# Side-chain edits in an antibody Fv against an ArsR-type domain

The target is an HTH arsR-type domain-containing protein from Gemmatimonadota.

Target sequence: MPNTHLVRAIEPAALARAADIIKLLGHAERLKIVEVLENNAATVTEIQDALDLPQAIVSQHLAKMRGCDIVAARRDGNHVYYRIVEPKVHHILNCIRHCDT

Starting Fv, with VH and VL each numbered sequentially: VH: DVQLQESGPSLVKPSQTLSLTCSVTGDSVSDDSWSWIRKFPGNRLEYMGFVSVRRGTKYNPSLKSRISITRDTSKNQYYLDLNSVTTEDTATYYCANDFLDYWGQGTLVTVSA VL: DIVLTQSPATLSVTPGNSVSLSCRASQSVNSRLHWYQQKSHESPRLLIKYASQLESGIPSRFSGSGSGTDFTLSINSVETEDFGMYFCQQDYDRIFTFGGGTKLEIK

All structures and binding outcomes described here are computed predictions, not measurements.

## 1. VH F99W + VL D91E

With VH F99W + VL D91E, predicted binding goes up relative to the starting design. In CDR-H3, Phe99 lies against target Arg74 and Arg83, both on strands; the larger tryptophan keeps these partners and also reaches Ala41 and Tyr81. In CDR-L3, Glu91 preserves the aspartate's salt bridge to target Arg83 and, being one methylene longer, also rests against that residue. Either edit could supply the gain. The variant becomes the reference, the best design so far.

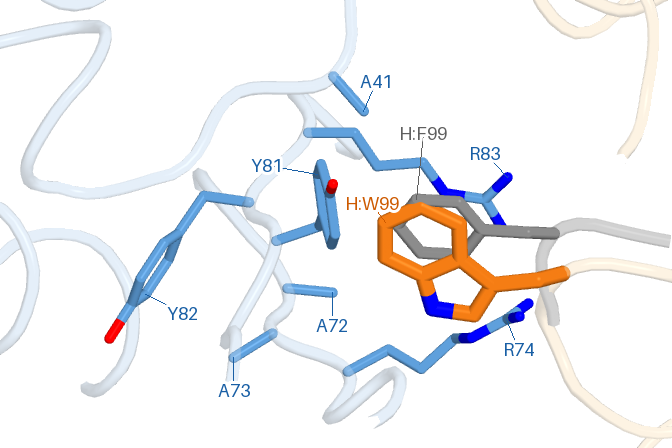
VH F99W near target Ala41, Arg74, Tyr81 and Arg83, with the old side chain gray, the new one orange and target residues blue. Dashes in these pictures mark polar contacts in a single prediction; the text counts only contacts that most of the models share.

## 2. VL N30H + VL Y92L

VL N30H + VL Y92L brings predicted binding down against the reference. Position 30 in CDR-L1 only grazes target Glu38, Asn39 and His90, whether it is asparagine or histidine. Leu92 in CDR-L3 still meets the helical His90 of the target, but may be a poorer partner for its imidazole than the flat tyrosine ring. The two effects cannot be separated, and neither edit is kept.

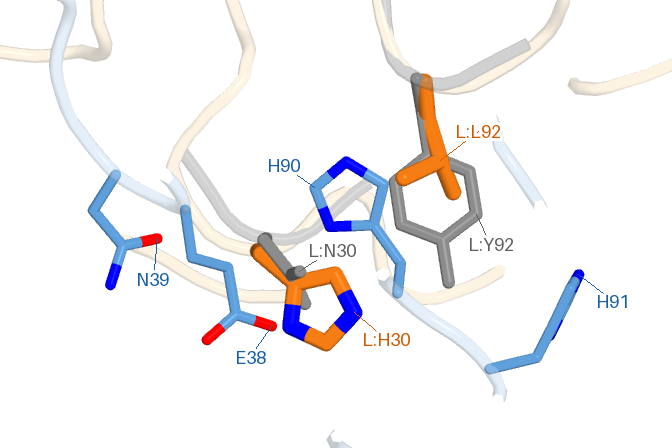
VL N30H + VL Y92L near target Glu38, Asn39 and His90.

## 3. VL S31K

For VL S31K, the forecast is little or no change in binding. Like serine, lysine at this CDR-L1 position lies against target Asn39 and makes a backbone hydrogen bond with it. Such a bond need not depend on the side chain, which may explain the tolerance. The reference stands.

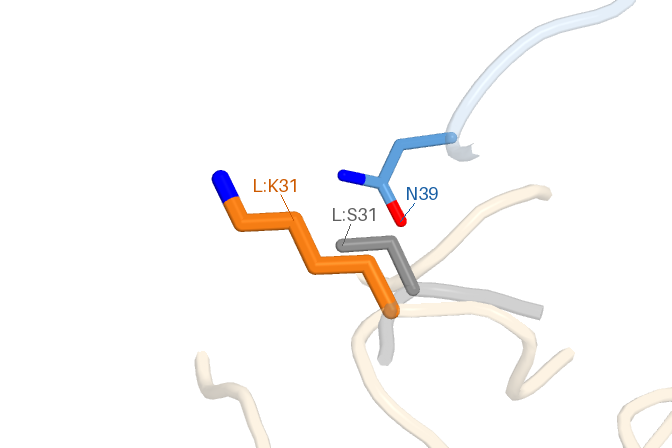
VL S31K beside target Asn39.

## 4. VH D31E + VL R32S

If VH D31E + VL R32S is made, predicted binding falls sharply. VL Arg32 hydrogen-bonds to the target backbone at Leu37, Glu38 and Ile84 and leans on His90, whereas serine merely brushes Glu38. VL Tyr50 also loses target Asn39. In CDR-H1, the edit costs only a faint contact with target Arg66. Leaving so small a residue at VL 32 is the likelier cause, though it is not tested alone. Both edits are dropped.

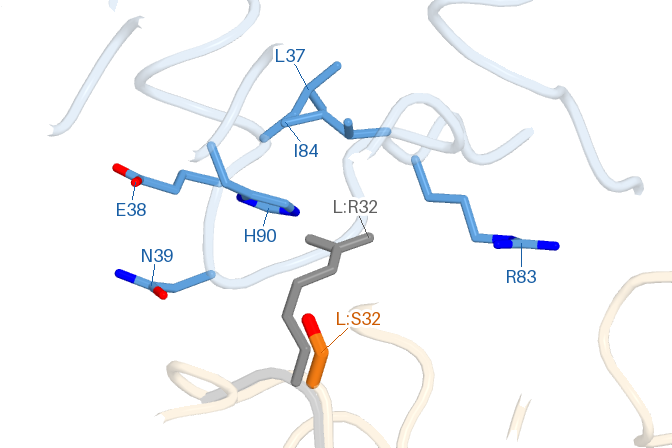
VL R32S among target Leu37, Glu38, Ile84 and His90.

## 5. VL Y92I

VL Y92I leaves predicted binding below that of the reference. Isoleucine remains against target His90, so the contact survives but its character changes. This single edit suggests that a branched aliphatic group cannot replace the tyrosine's ring or hydroxyl, and it makes Y92L a plausible contributor in variant 2. Tyr92 stays.

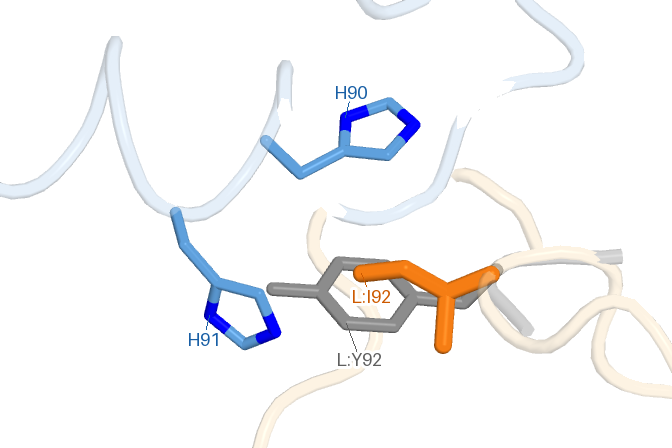
VL Y92I beside target His90 and His91.

## 6. VH W99F

The reversion VH W99F is expected to leave binding about the same. Phenylalanine gives up target Ala41 and Tyr81, picks up Ala73, and still lies against Arg74 and Arg83. Either aromatic ring appears to suit the two arginines. Because this variant retains VL Glu91, it points to D91E as the likelier source of the gain in variant 1. The reference keeps Trp99.

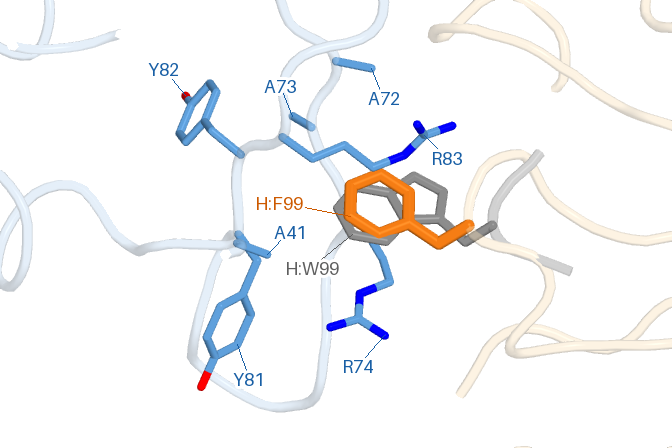
VH W99F near target Ala41, Ala73, Arg74, Tyr81 and Arg83.

## 7. VH R55N

With VH R55N, predicted binding rises. Arg55 in CDR-H2 rests against Asp69 in a target loop, while asparagine makes no lasting contact. The neighboring VH Arg54 now forms a salt bridge with Asp69. Farther away, VL Arg94 loses both a salt bridge to target Glu86 and an unfavorable approach to Arg17. One reading is that a single cation serves Asp69 better than two adjacent ones on this arginine-rich surface. The variant becomes the reference.

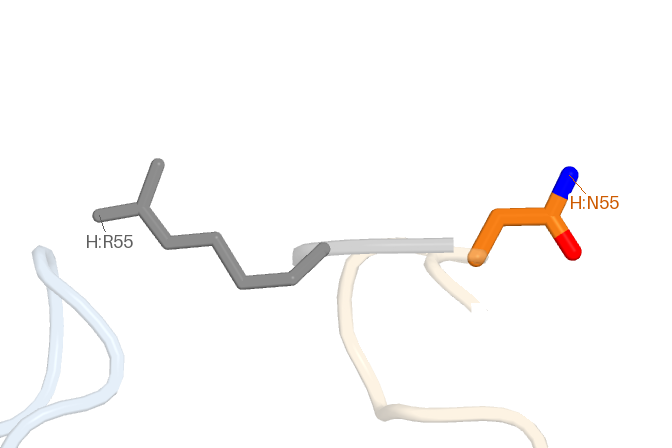
VH R55N, with the old binder laid onto the new pose and no target residue near enough to be drawn.

## 8. VH D32R + VH V53A

VH D32R + VH V53A puts predicted binding far below the reference. Asp32 in CDR-H1 only skims target Ala73, but its replacement brings a positive charge near target Arg66. In CDR-H2, shortening Val53 removes a marginal contact with target Asp69. Repulsion is a plausible cause, although the smaller alanine might also support its loop less well. Neither edit is retained.

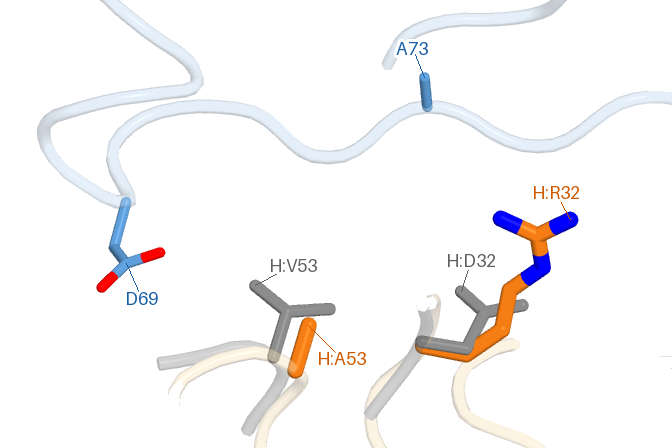
VH D32R + VH V53A near target Asp69 and Ala73.

## 9. VL S31K + VL R32L

The prediction for VL S31K + VL R32L is better binding. Lys31 preserves the contacts with target Asn39. Leu32 abandons the arginine's backbone hydrogen bonds and its contact with target His90, and settles against Asn39, which VL Tyr50 releases.

Since S31K alone was neutral in an earlier background, R32L probably drives the gain. Leucine may fill space that serine left empty in variant 4, without the cost of stripping water from a charged group. Both edits enter the new reference.

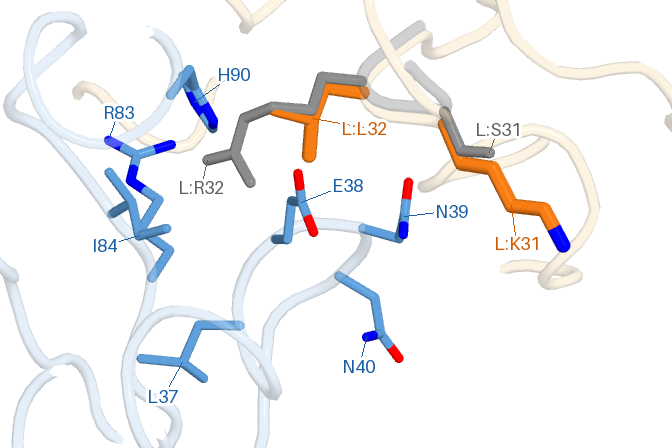
VL S31K + VL R32L near target Leu37, Glu38, Asn39, Ile84 and His90.

## 10. VL N30D + VL Y92L

If VL N30D + VL Y92L is introduced, predicted binding drops steeply. Aspartate turns a glancing, neutral contact into a negative charge near target Glu38. Leu92 again touches target His90 without an aromatic ring. The loss exceeds that in variant 2, consistent with added repulsion, although the backgrounds also differ. The reference is unchanged.

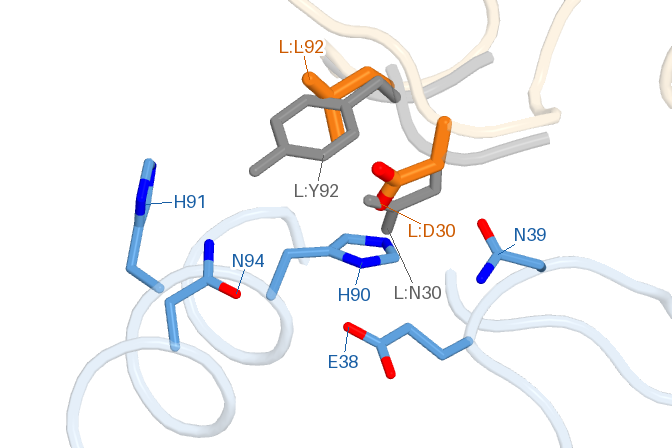
VL N30D + VL Y92L near target Glu38, Asn39 and His90.

## 11. VH W99D

VH W99D takes predicted binding far down from the reference. Aspartate forms a salt bridge with target Arg74 but loses the tryptophan's contacts with Ala41, Tyr81 and Arg83. VH Asp98 also loses its backbone hydrogen bond to target Arg83, and VL Arg94 leaves Pro87; new contacts from VL Asn30 and Glu91 do not compensate. Given that phenylalanine was tolerated, the site appears to need a broad ring more than a complementary charge. Trp99 remains.

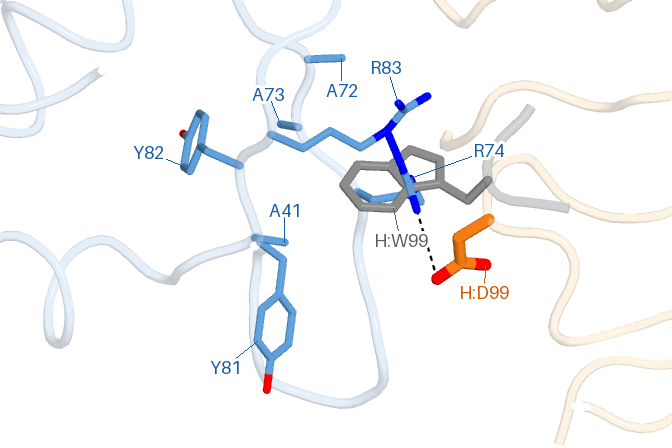
VH W99D near target Ala41, Arg74, Tyr81 and Arg83.

## 12. VH N97E

For VH N97E, binding is predicted to be essentially unchanged. Asn97 in CDR-H3 scarcely reaches target Arg74, whereas glutamate lies against it and forms a salt bridge. That arginine already pairs with VH Asp101, so a second carboxylate may offer little beyond the cost of desolvating it. The edit is not adopted.

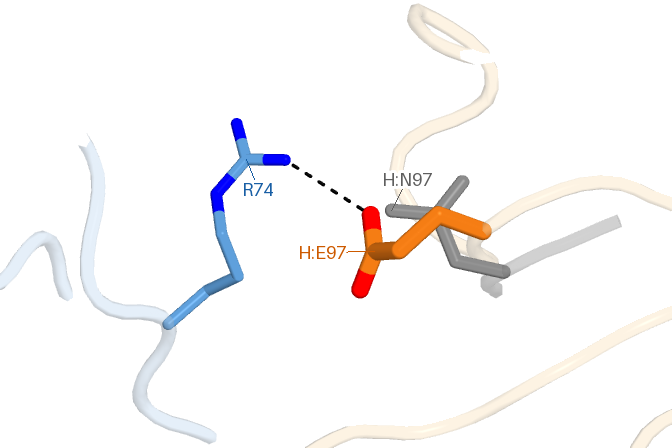
VH N97E beside target Arg74.

## 13. VL Y50H

With VL Y50H, predicted binding declines sharply. Tyr50 in CDR-L2 covers Asn40 and Ala41 in a target loop. The histidine variant cannot be placed reliably on the target, so its contacts are unknown. A smaller, more polar ring may cover this loop inadequately. The reference keeps tyrosine.

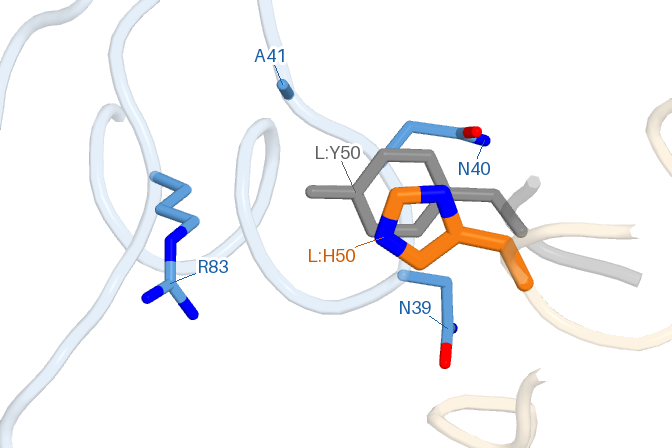
VL Y50H near target Asn39, Asn40 and Ala41.

## 14. VH N97Y + VL R94Y

VH N97Y + VL R94Y leaves predicted binding far short of the reference. VH Tyr97 gains contact with target Arg74. VL Tyr94 keeps target Pro87, loses Val85 and removes a positive charge from near Arg83. Elsewhere, VH Arg54 approaches target Arg66, while VL Asn30 and Leu32 gain contacts with Glu38. These mixed changes do not clearly explain so large a loss or assign it to either edit. Both are discarded.

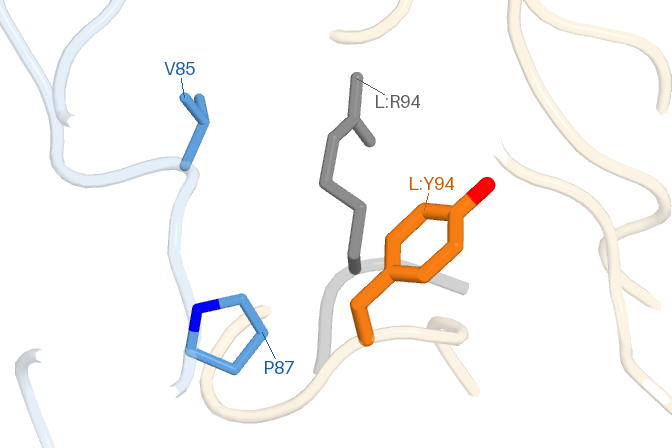
VL R94Y beside target Val85 and Pro87.

## 15. VL D93G

VL D93G is expected to make no real difference to binding. Aspartate and glycine at this CDR-L3 position both have only a fleeting contact with target Pro87, so the carboxylate appears to contribute little. The reference retains Asp93.

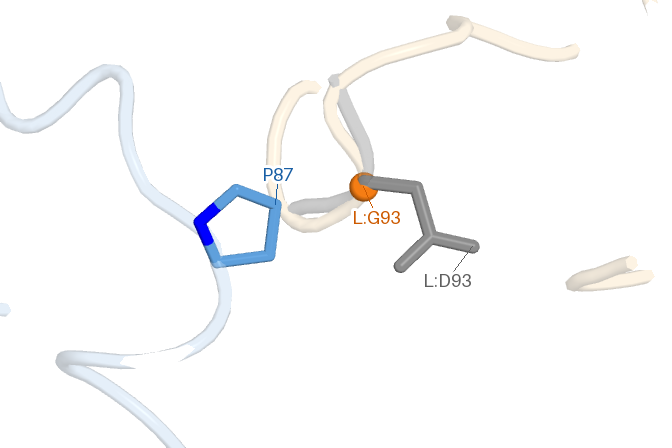
VL D93G beside target Pro87.

## 16. VH R54K

If VH R54K is made, predicted binding stays about level. Lysine preserves the salt bridge to target Asp69, lies against that residue, and adds hydrogen bonds to the backbone of Arg66 and Gly67. The extra contacts bring no clear benefit, suggesting that the shared positive charge matters more than its carrier. Arg54 stays.

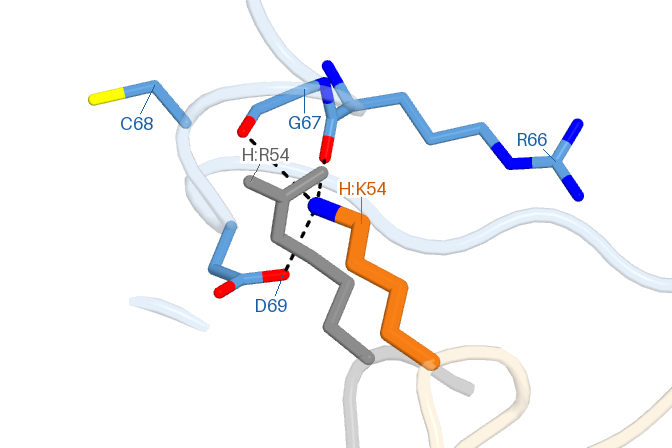
VH R54K near target Arg66, Gly67 and Asp69.

## 17. VH D98K + VL K31N

VH D98K + VL K31N lowers predicted binding greatly. Asp98 in CDR-H3 holds target Arg83 through a salt bridge and a backbone hydrogen bond, while VL Lys31 engages target Asn39. The variant has no dependable modelled position. Reversing the charge opposite Arg83 is the stronger suspect, since VL 31 accepts both serine and lysine, but neither edit is tested alone. Neither is kept.

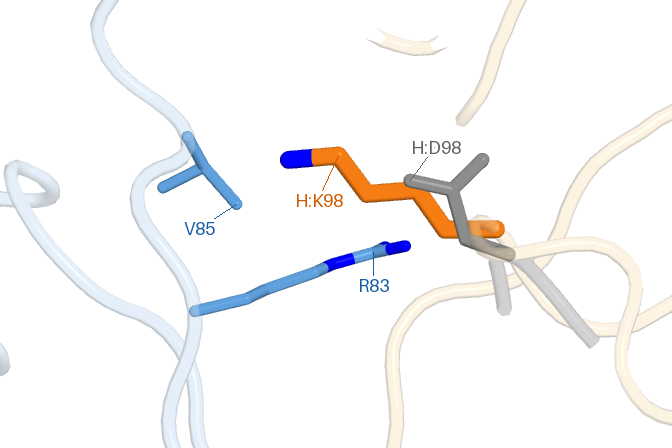
VH D98K near target Arg83 and Val85, with the variant laid onto the earlier design's pose.

## 18. VH D101N + VL Y50W

The forecast for VH D101N + VL Y50W is much weaker binding. Asparagine removes the CDR-H3 charge that pairs with target Arg74, and tryptophan enlarges the ring that covers target Asn40 and Ala41. The resulting complex is too uncertain for its contacts to be read. Lost charge pairing, crowding or both could be responsible, and the reference stands.

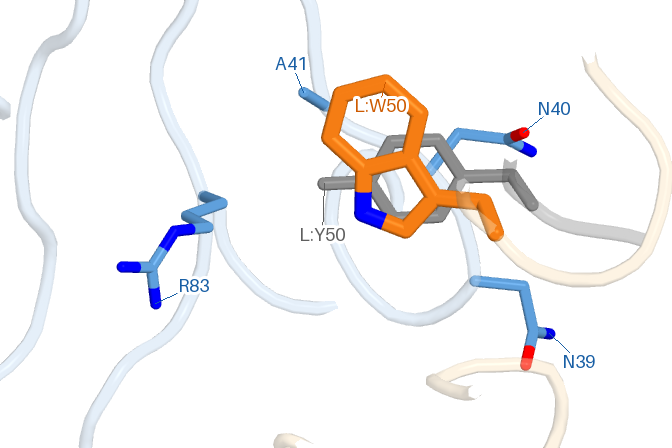
VL Y50W near target Asn39, Asn40 and Ala41.

## The resulting design and what the target favors

The best design is variant 9, which carries VH R55N + VH F99W + VL S31K + VL R32L + VL D91E. Its interface is modelled with confidence, and its predicted binding is far better than that of the starting Fv.

Final sequence: VH: DVQLQESGPSLVKPSQTLSLTCSVTGDSVSDDSWSWIRKFPGNRLEYMGFVSVRNGTKYNPSLKSRISITRDTSKNQYYLDLNSVTTEDTATYYCANDWLDYWGQGTLVTVSA VL: DIVLTQSPATLSVTPGNSVSLSCRASQSVNKLLHWYQQKSHESPRLLIKYASQLESGIPSRFSGSGSGTDFTLSINSVETEDFGMYFCQQEYDRIFTFGGGTKLEIK

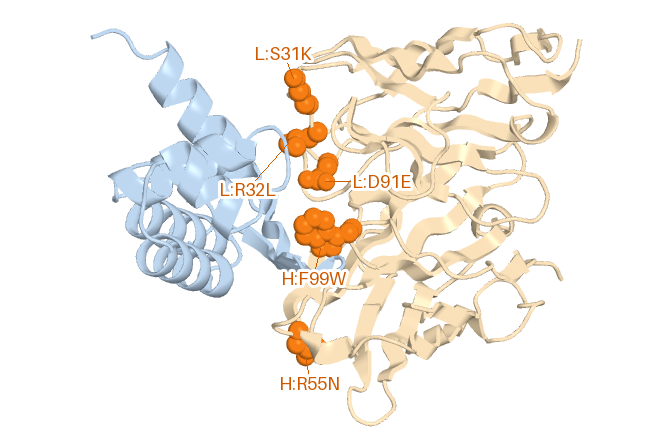
The whole final complex, with the target pale blue, the binder pale orange and side chains that differ from the start as orange spheres.

The predictions favor an interface built around target Arg74 and Arg83. An aromatic residue at VH 99, tryptophan or phenylalanine, spans both. Carboxylates supply the salt bridges: VH Asp101 to Arg74, and VH Asp98 and VL Glu91 to Arg83. Target Asp69 is served by arginine or lysine at VH 54, preferably with neutral asparagine at VH 55.

Along the target's Asn39–Ala41 loop, the predictions favor leucine at VL 32 and tyrosine at VL 50, while VL 31 accepts serine or lysine. Target His90 prefers tyrosine at VL 92. VL Arg94 lies against target Val85 and Pro87, though its own contribution is unresolved.

The clearest substitutions to avoid are aspartate at VH 99, histidine at VL 50 and a branched aliphatic residue at VL 92. Paired edits also caution against serine at VL 32, removing the acids at VH 98 or 101, and placing a cation near target Arg66 or an anion near Glu38. Additional polar contacts to an already paired target residue bring no clear predicted gain.